Side-chain chemistry of a nanobody against MraZ

This site on MraZ, a transcriptional regulator from Candidatus Woykebacteria, posed a problem of mixed chemistry. Its helices, strands and loops set aromatic and aliphatic side chains among charged ones, so a binder had to cover greasy surface without stranding polar groups away from water. All structures and binding changes below came from computational prediction, and none was observed in an experiment.

The target sequence, possibly a single domain, was: MFLGEHPTTLDDKRRLYLPKKIRDFLKNSELVFSRGFESCIFVWLREDWERANQKNLDNPITDLGARNIRRYLFSGAEILLADKLGRCLVPDHLTKYAHLKSEIVLIGAGDHFEIWDKELWNQYFDILEAQ

The starting nanobody was: QVQLQESGGGSVQAGGSLKLSCAASGRTFSLYNMGWFRQAPGQDREFVATITPFGGTDYADSVKGRFTISRDNAKNTGYLQMNSLKPEDTAVYYCAAFRFLGAGGFRMEYYWGQGTQVTVSS

This is the structural model for those sequences.
């Protein structure tokens, strides 16, 4: 389970450094990176992503109204591995989608985590608090 | 509830331009992603462009460089500027507003407009 806020960095070659606590949990698992909804990147363990998709396929009452939006969101998904130093090369199109700069925060969302530009995360969090 | 109404569709010759508008009613439109999708006869509805609450944009490859999505949160309105139109752009264009609710699932709150016809003649 992914919880809390974890500051990290993205280097000039688009390598995201995974903090040790996150790396220890992931243990060389394949990761699925996809578009998130508030200018972030969703990151799943591949097996969890596959299980979530199987749940959708096993539900005969699929929400057909959402189908085209889901297709867009997942069409840019990529399977990635961290390297031996705990770095992930973030695809260029995802760094641009999420407006990532060097200061990053990883946000635990239970069954996945999210990659946010730190400044945008703070702006988003301020909007949530104001509600 | 959010209600969406498109306008600005019509007929235009190839190479022409149109600007679509999507007027939203609802107190929280600024918190939704907004998008444009299109459906040609006999085809499934396909992605055209999206804009996040913070202004991040994305485009289908087929329209990139020709179409520009924008939003004016003060007016609760989104826009799609369509330049260099081609016959292949002929479709009903739908505005969408959407966001995810809750953790863990792919549950999504979403709304569609009724669509506006764009016809591009050669």
């Amino acid at each position: 389970m992914f919880l809390g806020e974890h500051p990290t960095t993205l280097d000039d070659k688009r390598r995201l450094y995974l903090p040790k606590k996150i790396r220890d949990f992931l243990k060389n698992s394949e990761l699925v990176f996809s578009r998130g909804f508030e200018s972030c990147i969703f990151v799943w363990l591949r097996e969890d992503w596959e299980r979530a998709n199987q749940k959708n396929l096993d539900n005969p009452i699929t929400d057909l109204g959402a189908r085209n939006i889901r297709r867009y969101l997942f069409s840019g998904a990529e399977i990635l591995l961290a390297d031996k130093l705990g770095r992930c090369l973030v695809p260029d199109h995802l760094t641009k989608y999420a407006h990532l700069k060097s200061e990053i925060v990883l946000i635990g969302a239970g069954d996945h985590f999210e990659i946010w530009d730190k400044e945008l995360w703070n702006q988003y969090f301020d909007i949530l608090e104001a509600q | 509830q959010v209600q969406l109404q498109e306008s600005g569709g019509g007929s235009v010759q190839a190479g022409g331009s149109l600007k679509l508008s999507c007027a939203a009613s609802g107190r929280t439109f600024s918190l939704y992603n907004m998008g444009w999708f299109r459906q040609a006869p006999g085809q499934d509805r396909e992605f055209v462009a999206t804009i996040t609450p913070f202004g991040g944009t994305d485009y289908a490859d087929s329209v990139k460089g020709r179409f520009t999505i924008s939003r004016d949160n003060a007016k609760n309105t989104g826009y799609l500027q369509m330049n260099s139109l081609k016959p292949e752009d002929t479709a009903v264009y739908y505005c969408a507003a959407f966001r995810f609710l809750g953790a863990g699932g792919f549950r999504m709150e979403y709304y569609w407009g009724q669509g506006t016809q764009v016809t591009v003649s050669s």

Numbering runs sequentially along each chain and follows no antibody scheme. Every replacement was made in the binder, and each mutant was compared with the template, meaning the best design up to that point.

1. The binder was changed by L31T+Y110Q, in CDR1 and CDR3. The starting design had no reliable pose, so neither old residue had known partners. The predicted result was impaired binding, and the starting design remained the template. The mutant could not be placed with confidence either. Both replacements traded hydrophobic surface for smaller polar groups, but no contacts were available to explain the loss.

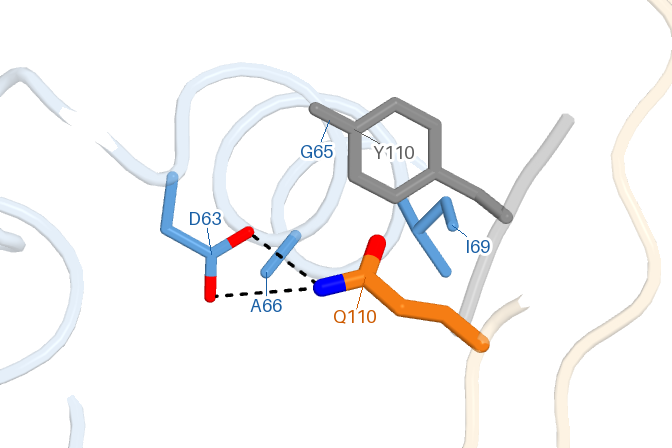
Y110Q near target D63, G65, A66 and I69, with the old side chain in gray, the new one in orange and target residues in blue. Throughout, dashed lines are the polar contacts of just the one model drawn; the text follows the consensus of the predictions, so the two can differ.

2. R99Y replaced a CDR3 arginine, also without known partners, with an uncharged aromatic ring. The predicted verdict was a loss, and the arginine stayed. The pose remained uncertain, leaving the cause unresolved.

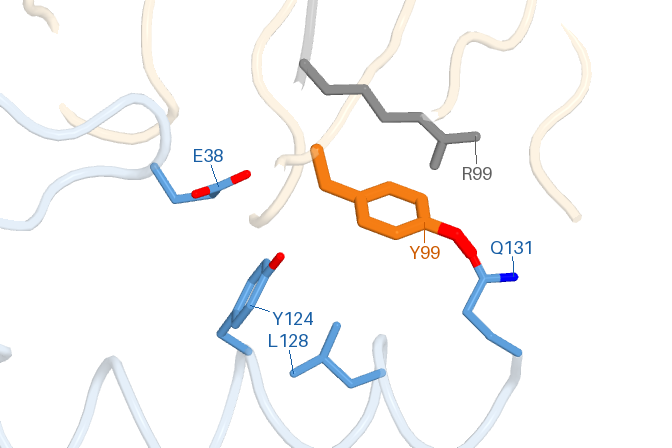
R99Y with target E38, Y124, L128 and Q131.

3. G102R put a long, positive side chain on a CDR3 glycine that had no assignable contacts. Relative to the template, it made the predicted interaction stronger and was carried forward. The binder now took a credible pose, with R102 forming salt bridges to target E38 and E114. A guanidinium group can engage neighbouring carboxylates together, which probably gave the loop an anchor that glycine could not supply.

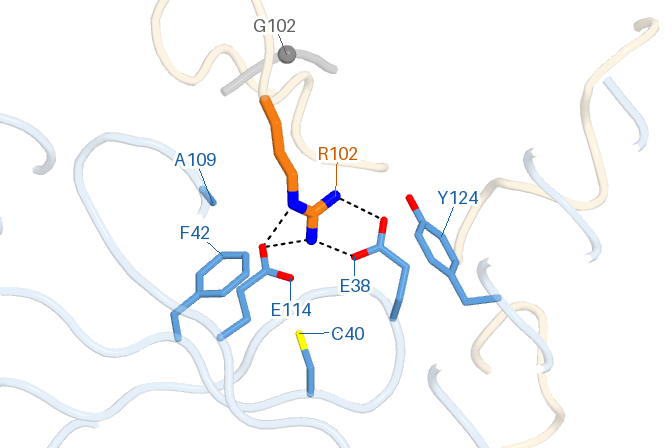
G102R with target E38, C40, F42, A109, E114 and Y124.

4. R99L+R102I made both of these CDR3 arginines aliphatic. R99 had only grazed target F37, whereas R102 had paired with target E38 and E114. The modelled grip loosened greatly, and the mutant was dropped. It no longer had a dependable pose. Isoleucine cannot form salt bridges, so losing that anchor was a likely cause, although R99L may have contributed.

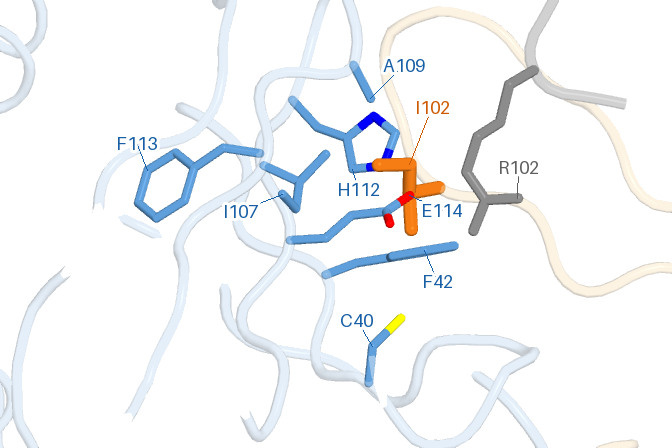
R102I laid onto the earlier design's pose, with target C40, F42, I107, A109, H112, F113 and E114.

5. R99G+Y110K altered the lightly contacting R99 along with Y110, which had rested against target A66 and I69. Predicted binding was severely impaired, so the template stood. The pose again became uncertain. Lysine would be a poor substitute for a ring on that nonpolar helix face, and glycine may have made CDR3 floppier, but the two effects could not be separated.

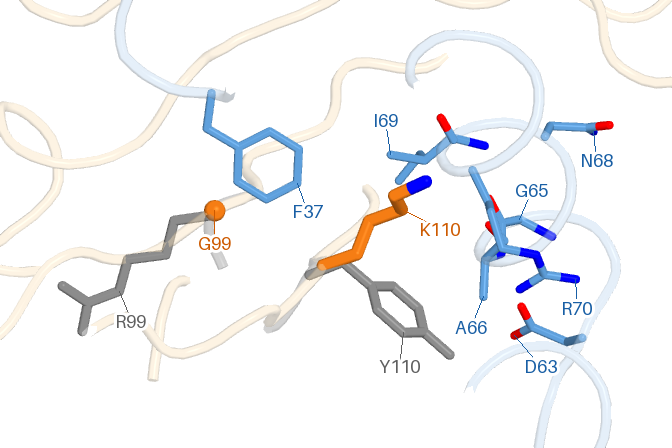
Y110K and R99G laid onto the earlier design's pose, with target F37, D63, G65, A66, N68, I69 and R70.

6. D58E+Y110G lengthened a CDR2 acid and removed the tyrosine side chain. D58 had formed a salt bridge with target R35 and had hydrogen bonded to and packed against target Y72, while Y110 had covered target A66 and I69. The computed verdict was a heavy loss, and neither replacement was kept. No trustworthy pose emerged. Since glutamate preserved the charge, the missing ring was the more obvious suspect, though the longer acid might also have fitted badly.

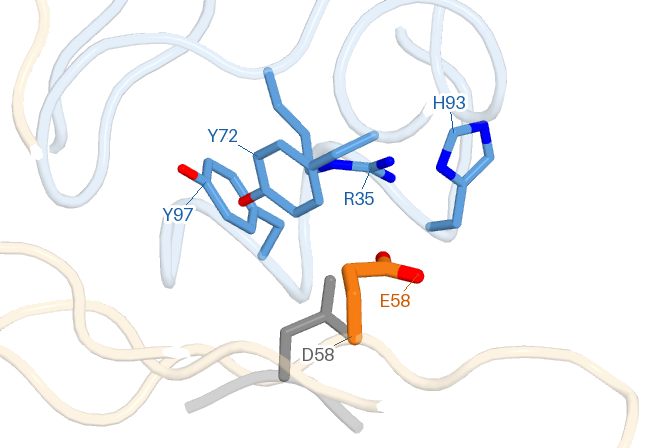
D58E with target R35, Y72, H93 and Y97.

7. D58N removed the charge but kept the shape of the residue that had engaged target R35 and Y72. The predicted interaction was neither stronger nor weaker, and the template was unchanged. N58 gave up those contacts and lay against target Y97. The salt bridge apparently had little net value, perhaps because pairing the charges barely repaid the cost of taking them out of water.

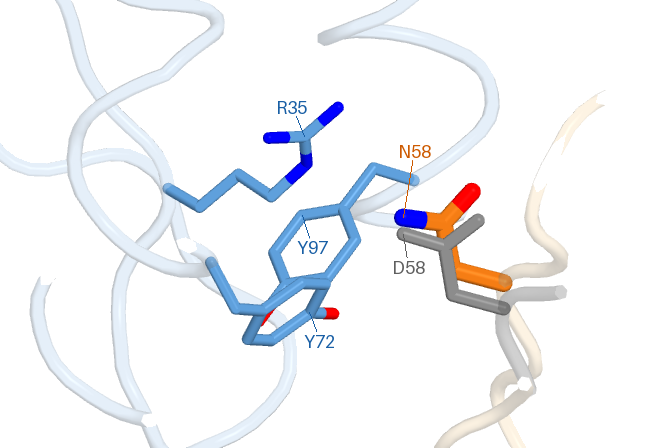
D58N with target R35, Y72 and Y97.

8. F106L exchanged a CDR3 ring that had packed against target W44 for a branched aliphatic group. The modelled grip neither tightened nor loosened, so phenylalanine stayed. L106 reached target W44, A52, N56 and F74, and binder L31 picked up target Y124. This pocket seemed to accept either hydrophobic shape, and touching more residues brought no predicted advantage.

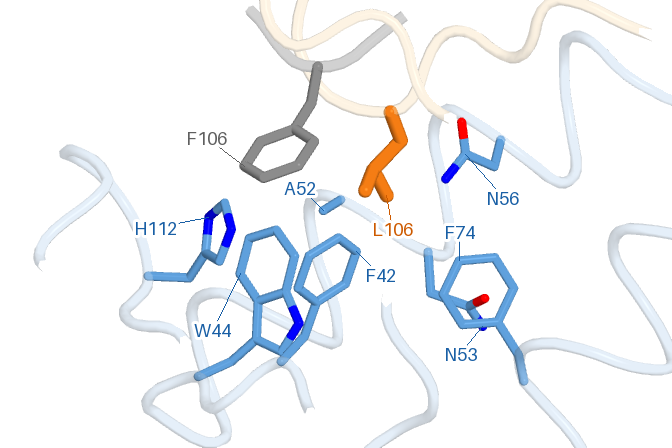
F106L with target F42, W44, A52, N53, N56, F74 and H112.

9. The binder was next changed by M108L, at a CDR3 methionine that had lain on target A66 and I69. Predicted binding was enhanced, and this mutant became the template. L108 kept both partners and added target R70. Elsewhere, binder L31 met target E38, binder F100 met target F74, and the backbone of binder F106 hydrogen bonded to target N56, while a backbone hydrogen bond between binder R45 and target N68 disappeared. The less flexible leucine probably seated CDR3 more snugly against the helix.

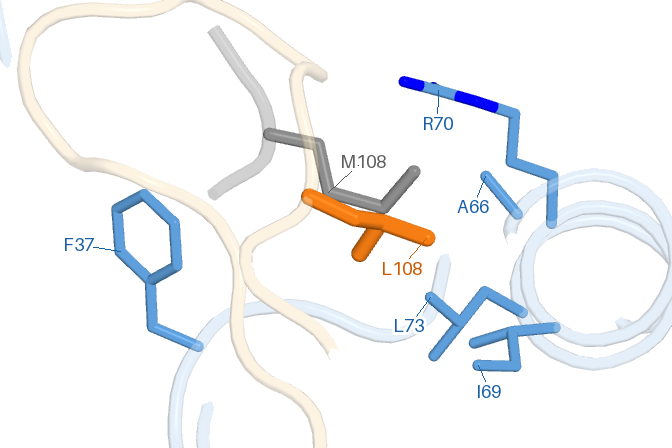
M108L with target F37, A66, I69, R70 and L73.

10. G104I added a β-branched side chain at a CDR3 position with no persistent target contact. The predicted verdict was a loss, and glycine was retained. I104 found no steady partner either. Binder F106 left target W49 and A52 and gained target H112, and binder L31 lost target E38. The effect was therefore probably indirect, with isoleucine disfavoring a loop shape that glycine had allowed.

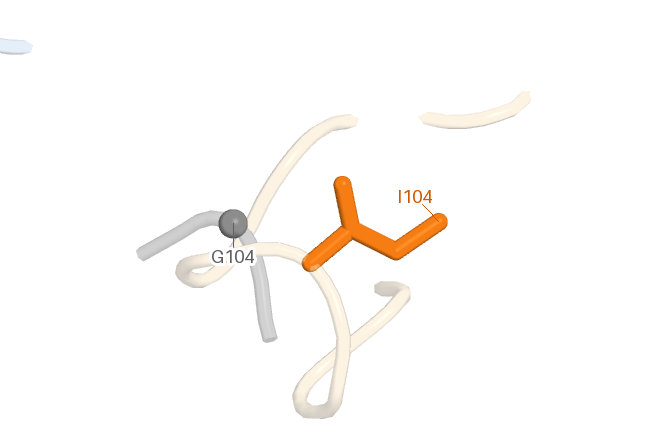
G104I, with the old binder laid onto the new pose and no target residue near enough to draw.

11. G56S+D58V changed two CDR2 positions. G56 had just brushed target K96, Y97 and H99, and D58 had held target R35 and Y72. The computed interaction came out about as strong as before, and the template stood. S56 hydrogen bonded to target S39, H99 and the Y97 backbone, while V58 packed against target R35, Y72 and Y97. The pose shifted, moving binder L31 from target E38 to L128 and Q131, and costing the contacts of binder N33 with target Y97 and binder F54 with target I127. Gains and losses apparently cancelled.

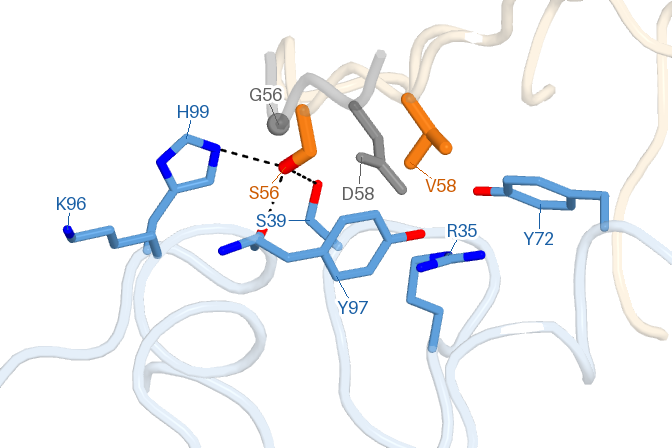
D58V and G56S with target R35, S39, Y72, K96, Y97 and H99.

12. Y110S kept a hydroxyl but removed the ring. In this template, Y110 had hydrogen bonded to target D63 and lain across D63, G65, A66 and I69. The predicted grip loosened sharply, and the mutant was discarded. Its pose could not be established. This replacement isolated position 110 and suggested that a large ring was needed to cover the helix, consistent with the earlier mutants carrying glutamine, lysine or glycine there.

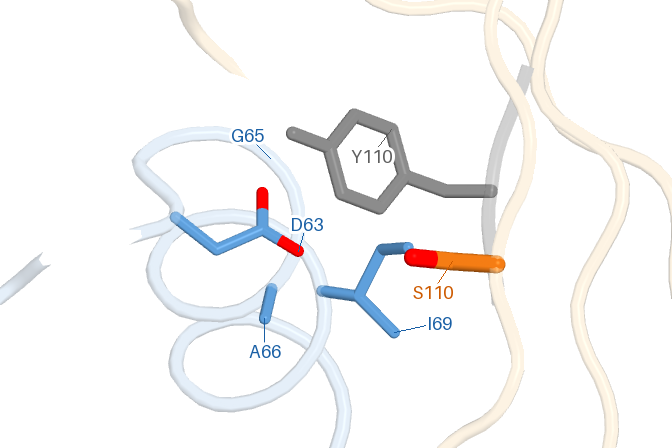
Y110S with target D63, G65, A66 and I69.

13. T52L replaced a CDR2 threonine that had packed against target E38, S39 and Y97 and hydrogen bonded to S39. Modelled binding was impaired, so threonine stayed. L52 touched the same residues but could not make the hydrogen bond. Binder L31 also lost target E38, binder N33 lost its bond to target Y97, and binder F54 lost target S39. Leucine was probably too bulky and nonpolar for this polar spot and disturbed its neighbours.

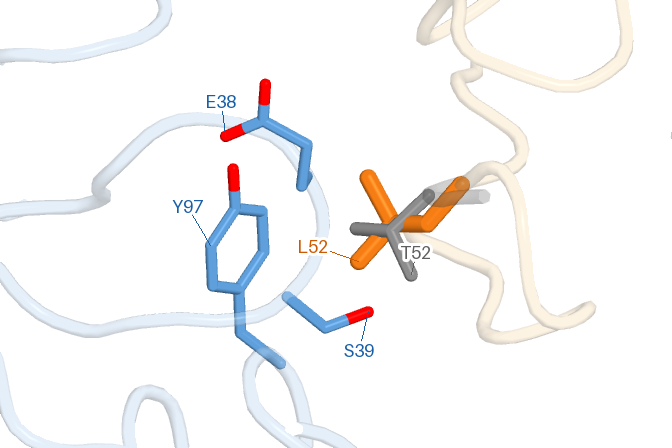
T52L with target E38, S39 and Y97.

14. L31I+G56S combined replacements in CDR1 and CDR2. L31 had packed against target E38, Y124 and I127, and G56 had skimmed target K96, Y97 and H99. The predicted verdict was a gain, and both were carried forward. I31 touched target E38 and I127 only lightly, while S56 hydrogen bonded to the target K96 backbone and met target H99 through packing and a backbone hydrogen bond. The link between binder R45 and target N68 returned, but binder T52 lost target S39 and binder N33 lost target Y97. Serine's new bonds offered a plausible explanation, though neither replacement was tested alone.

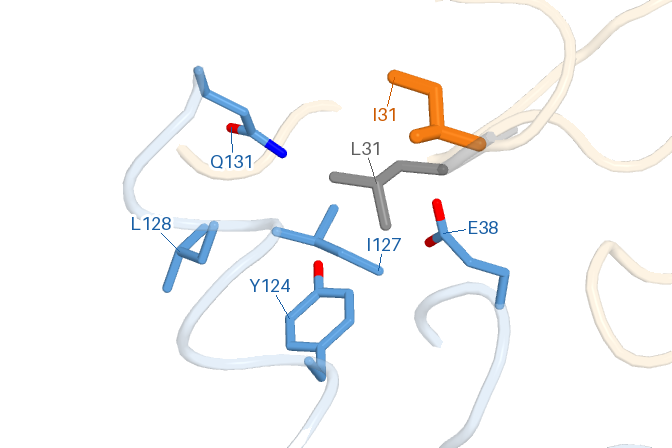
L31I with target E38, Y124, I127, L128 and Q131.

15. D58V+Y110F removed polar groups from both positions. D58 had been bonded to target R35 and Y72, while Y110 had hydrogen bonded to target D63 and covered G65, A66 and I69. Relative to the template, the predicted interaction was stronger, and the mutant took its place. F110 packed against target D63, G65 and I69, so the tyrosine hydroxyl appeared dispensable. V58 made only glancing contact with target R35, Y72, L73 and Y97. The pose shifted, letting binder I31 pack against target I127 and L128 and form a backbone hydrogen bond with target Y124. Binder D44 lost its salt bridge to target R71, and binder T50 left target Y72. The reseating may have driven the gain, which could not be assigned to either replacement.

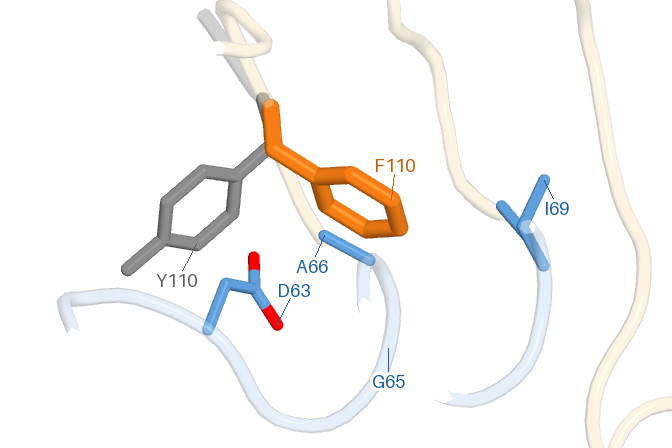
Y110F, with the old binder laid onto the new pose, beside target D63, G65, A66 and I69.

16. S56P replaced a serine that by now packed against target Y97 and hydrogen bonded to target S39, H99 and the Y97 backbone. The modelled grip loosened greatly, and serine was kept. P56 still touched all of these residues but bonded to none. New packing of binder T52, P53 and F98 against target S39, E38 and F37, respectively, did not compensate. Proline has neither a hydroxyl nor a backbone NH, and its ring may also have strained a turn that accepted glycine and serine.

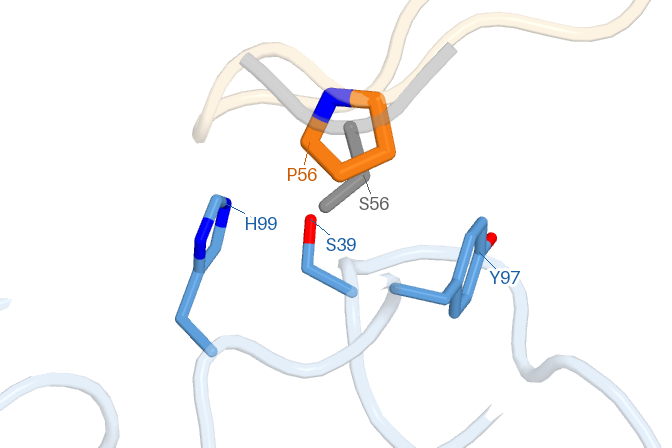
S56P with target S39, Y97 and H99.

The best design overall was mutant 15, carrying L31I+G56S+D58V+G102R+M108L+Y110F. It was predicted to bind far better than the starting nanobody, with moderate confidence in the modelled interface. Its sequence was: QVQLQESGGGSVQAGGSLKLSCAASGRTFSIYNMGWFRQAPGQDREFVATITPFGSTVYADSVKGRFTISRDNAKNTGYLQMNSLKPEDTAVYYCAAFRFLRAGGFRLEFYWGQGTQVTVSS

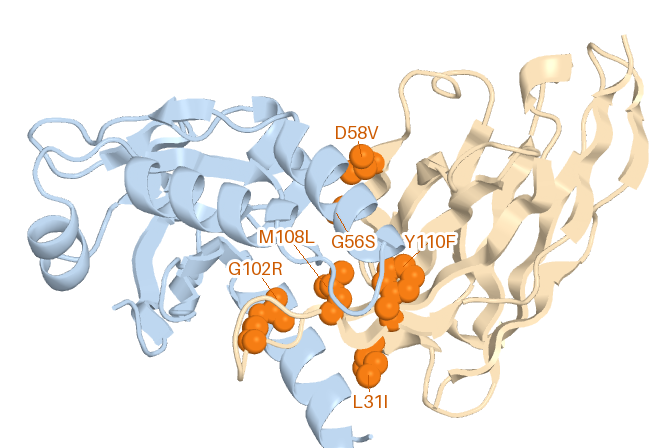
The final complex, with the target in pale blue, the binder in pale orange and side chains that differ from the start as orange spheres.

The predictions favored a charged anchor beside broad hydrophobic coverage, mostly from CDR3. That meant arginine at binder 102 for target E38 and E114, leucine at 108 against target F37 and A66, and an aromatic ring at 110 over target G65 and I69. Binder 106 accepted phenylalanine or leucine near target W44 and F74. In the final model, binder F100 covered target F37, F42 and H112, while binder F37, F47 and F98 surrounded target I69, although these positions were never varied.

Outside CDR3, the models favored small hydroxyl-bearing residues at binder 52 and 56, facing target S39 and its neighbours, and the best design placed isoleucine at 31 against target I127 and L128. An acid at binder 58 was optional. The predictions argued against small or flexible polar side chains at binder 110, proline at 56, leucine at 52 and isoleucine at 104. They also favored leaving binder R99 alone, since every mutant that replaced it fared worse, for reasons its slight target contact did not explain.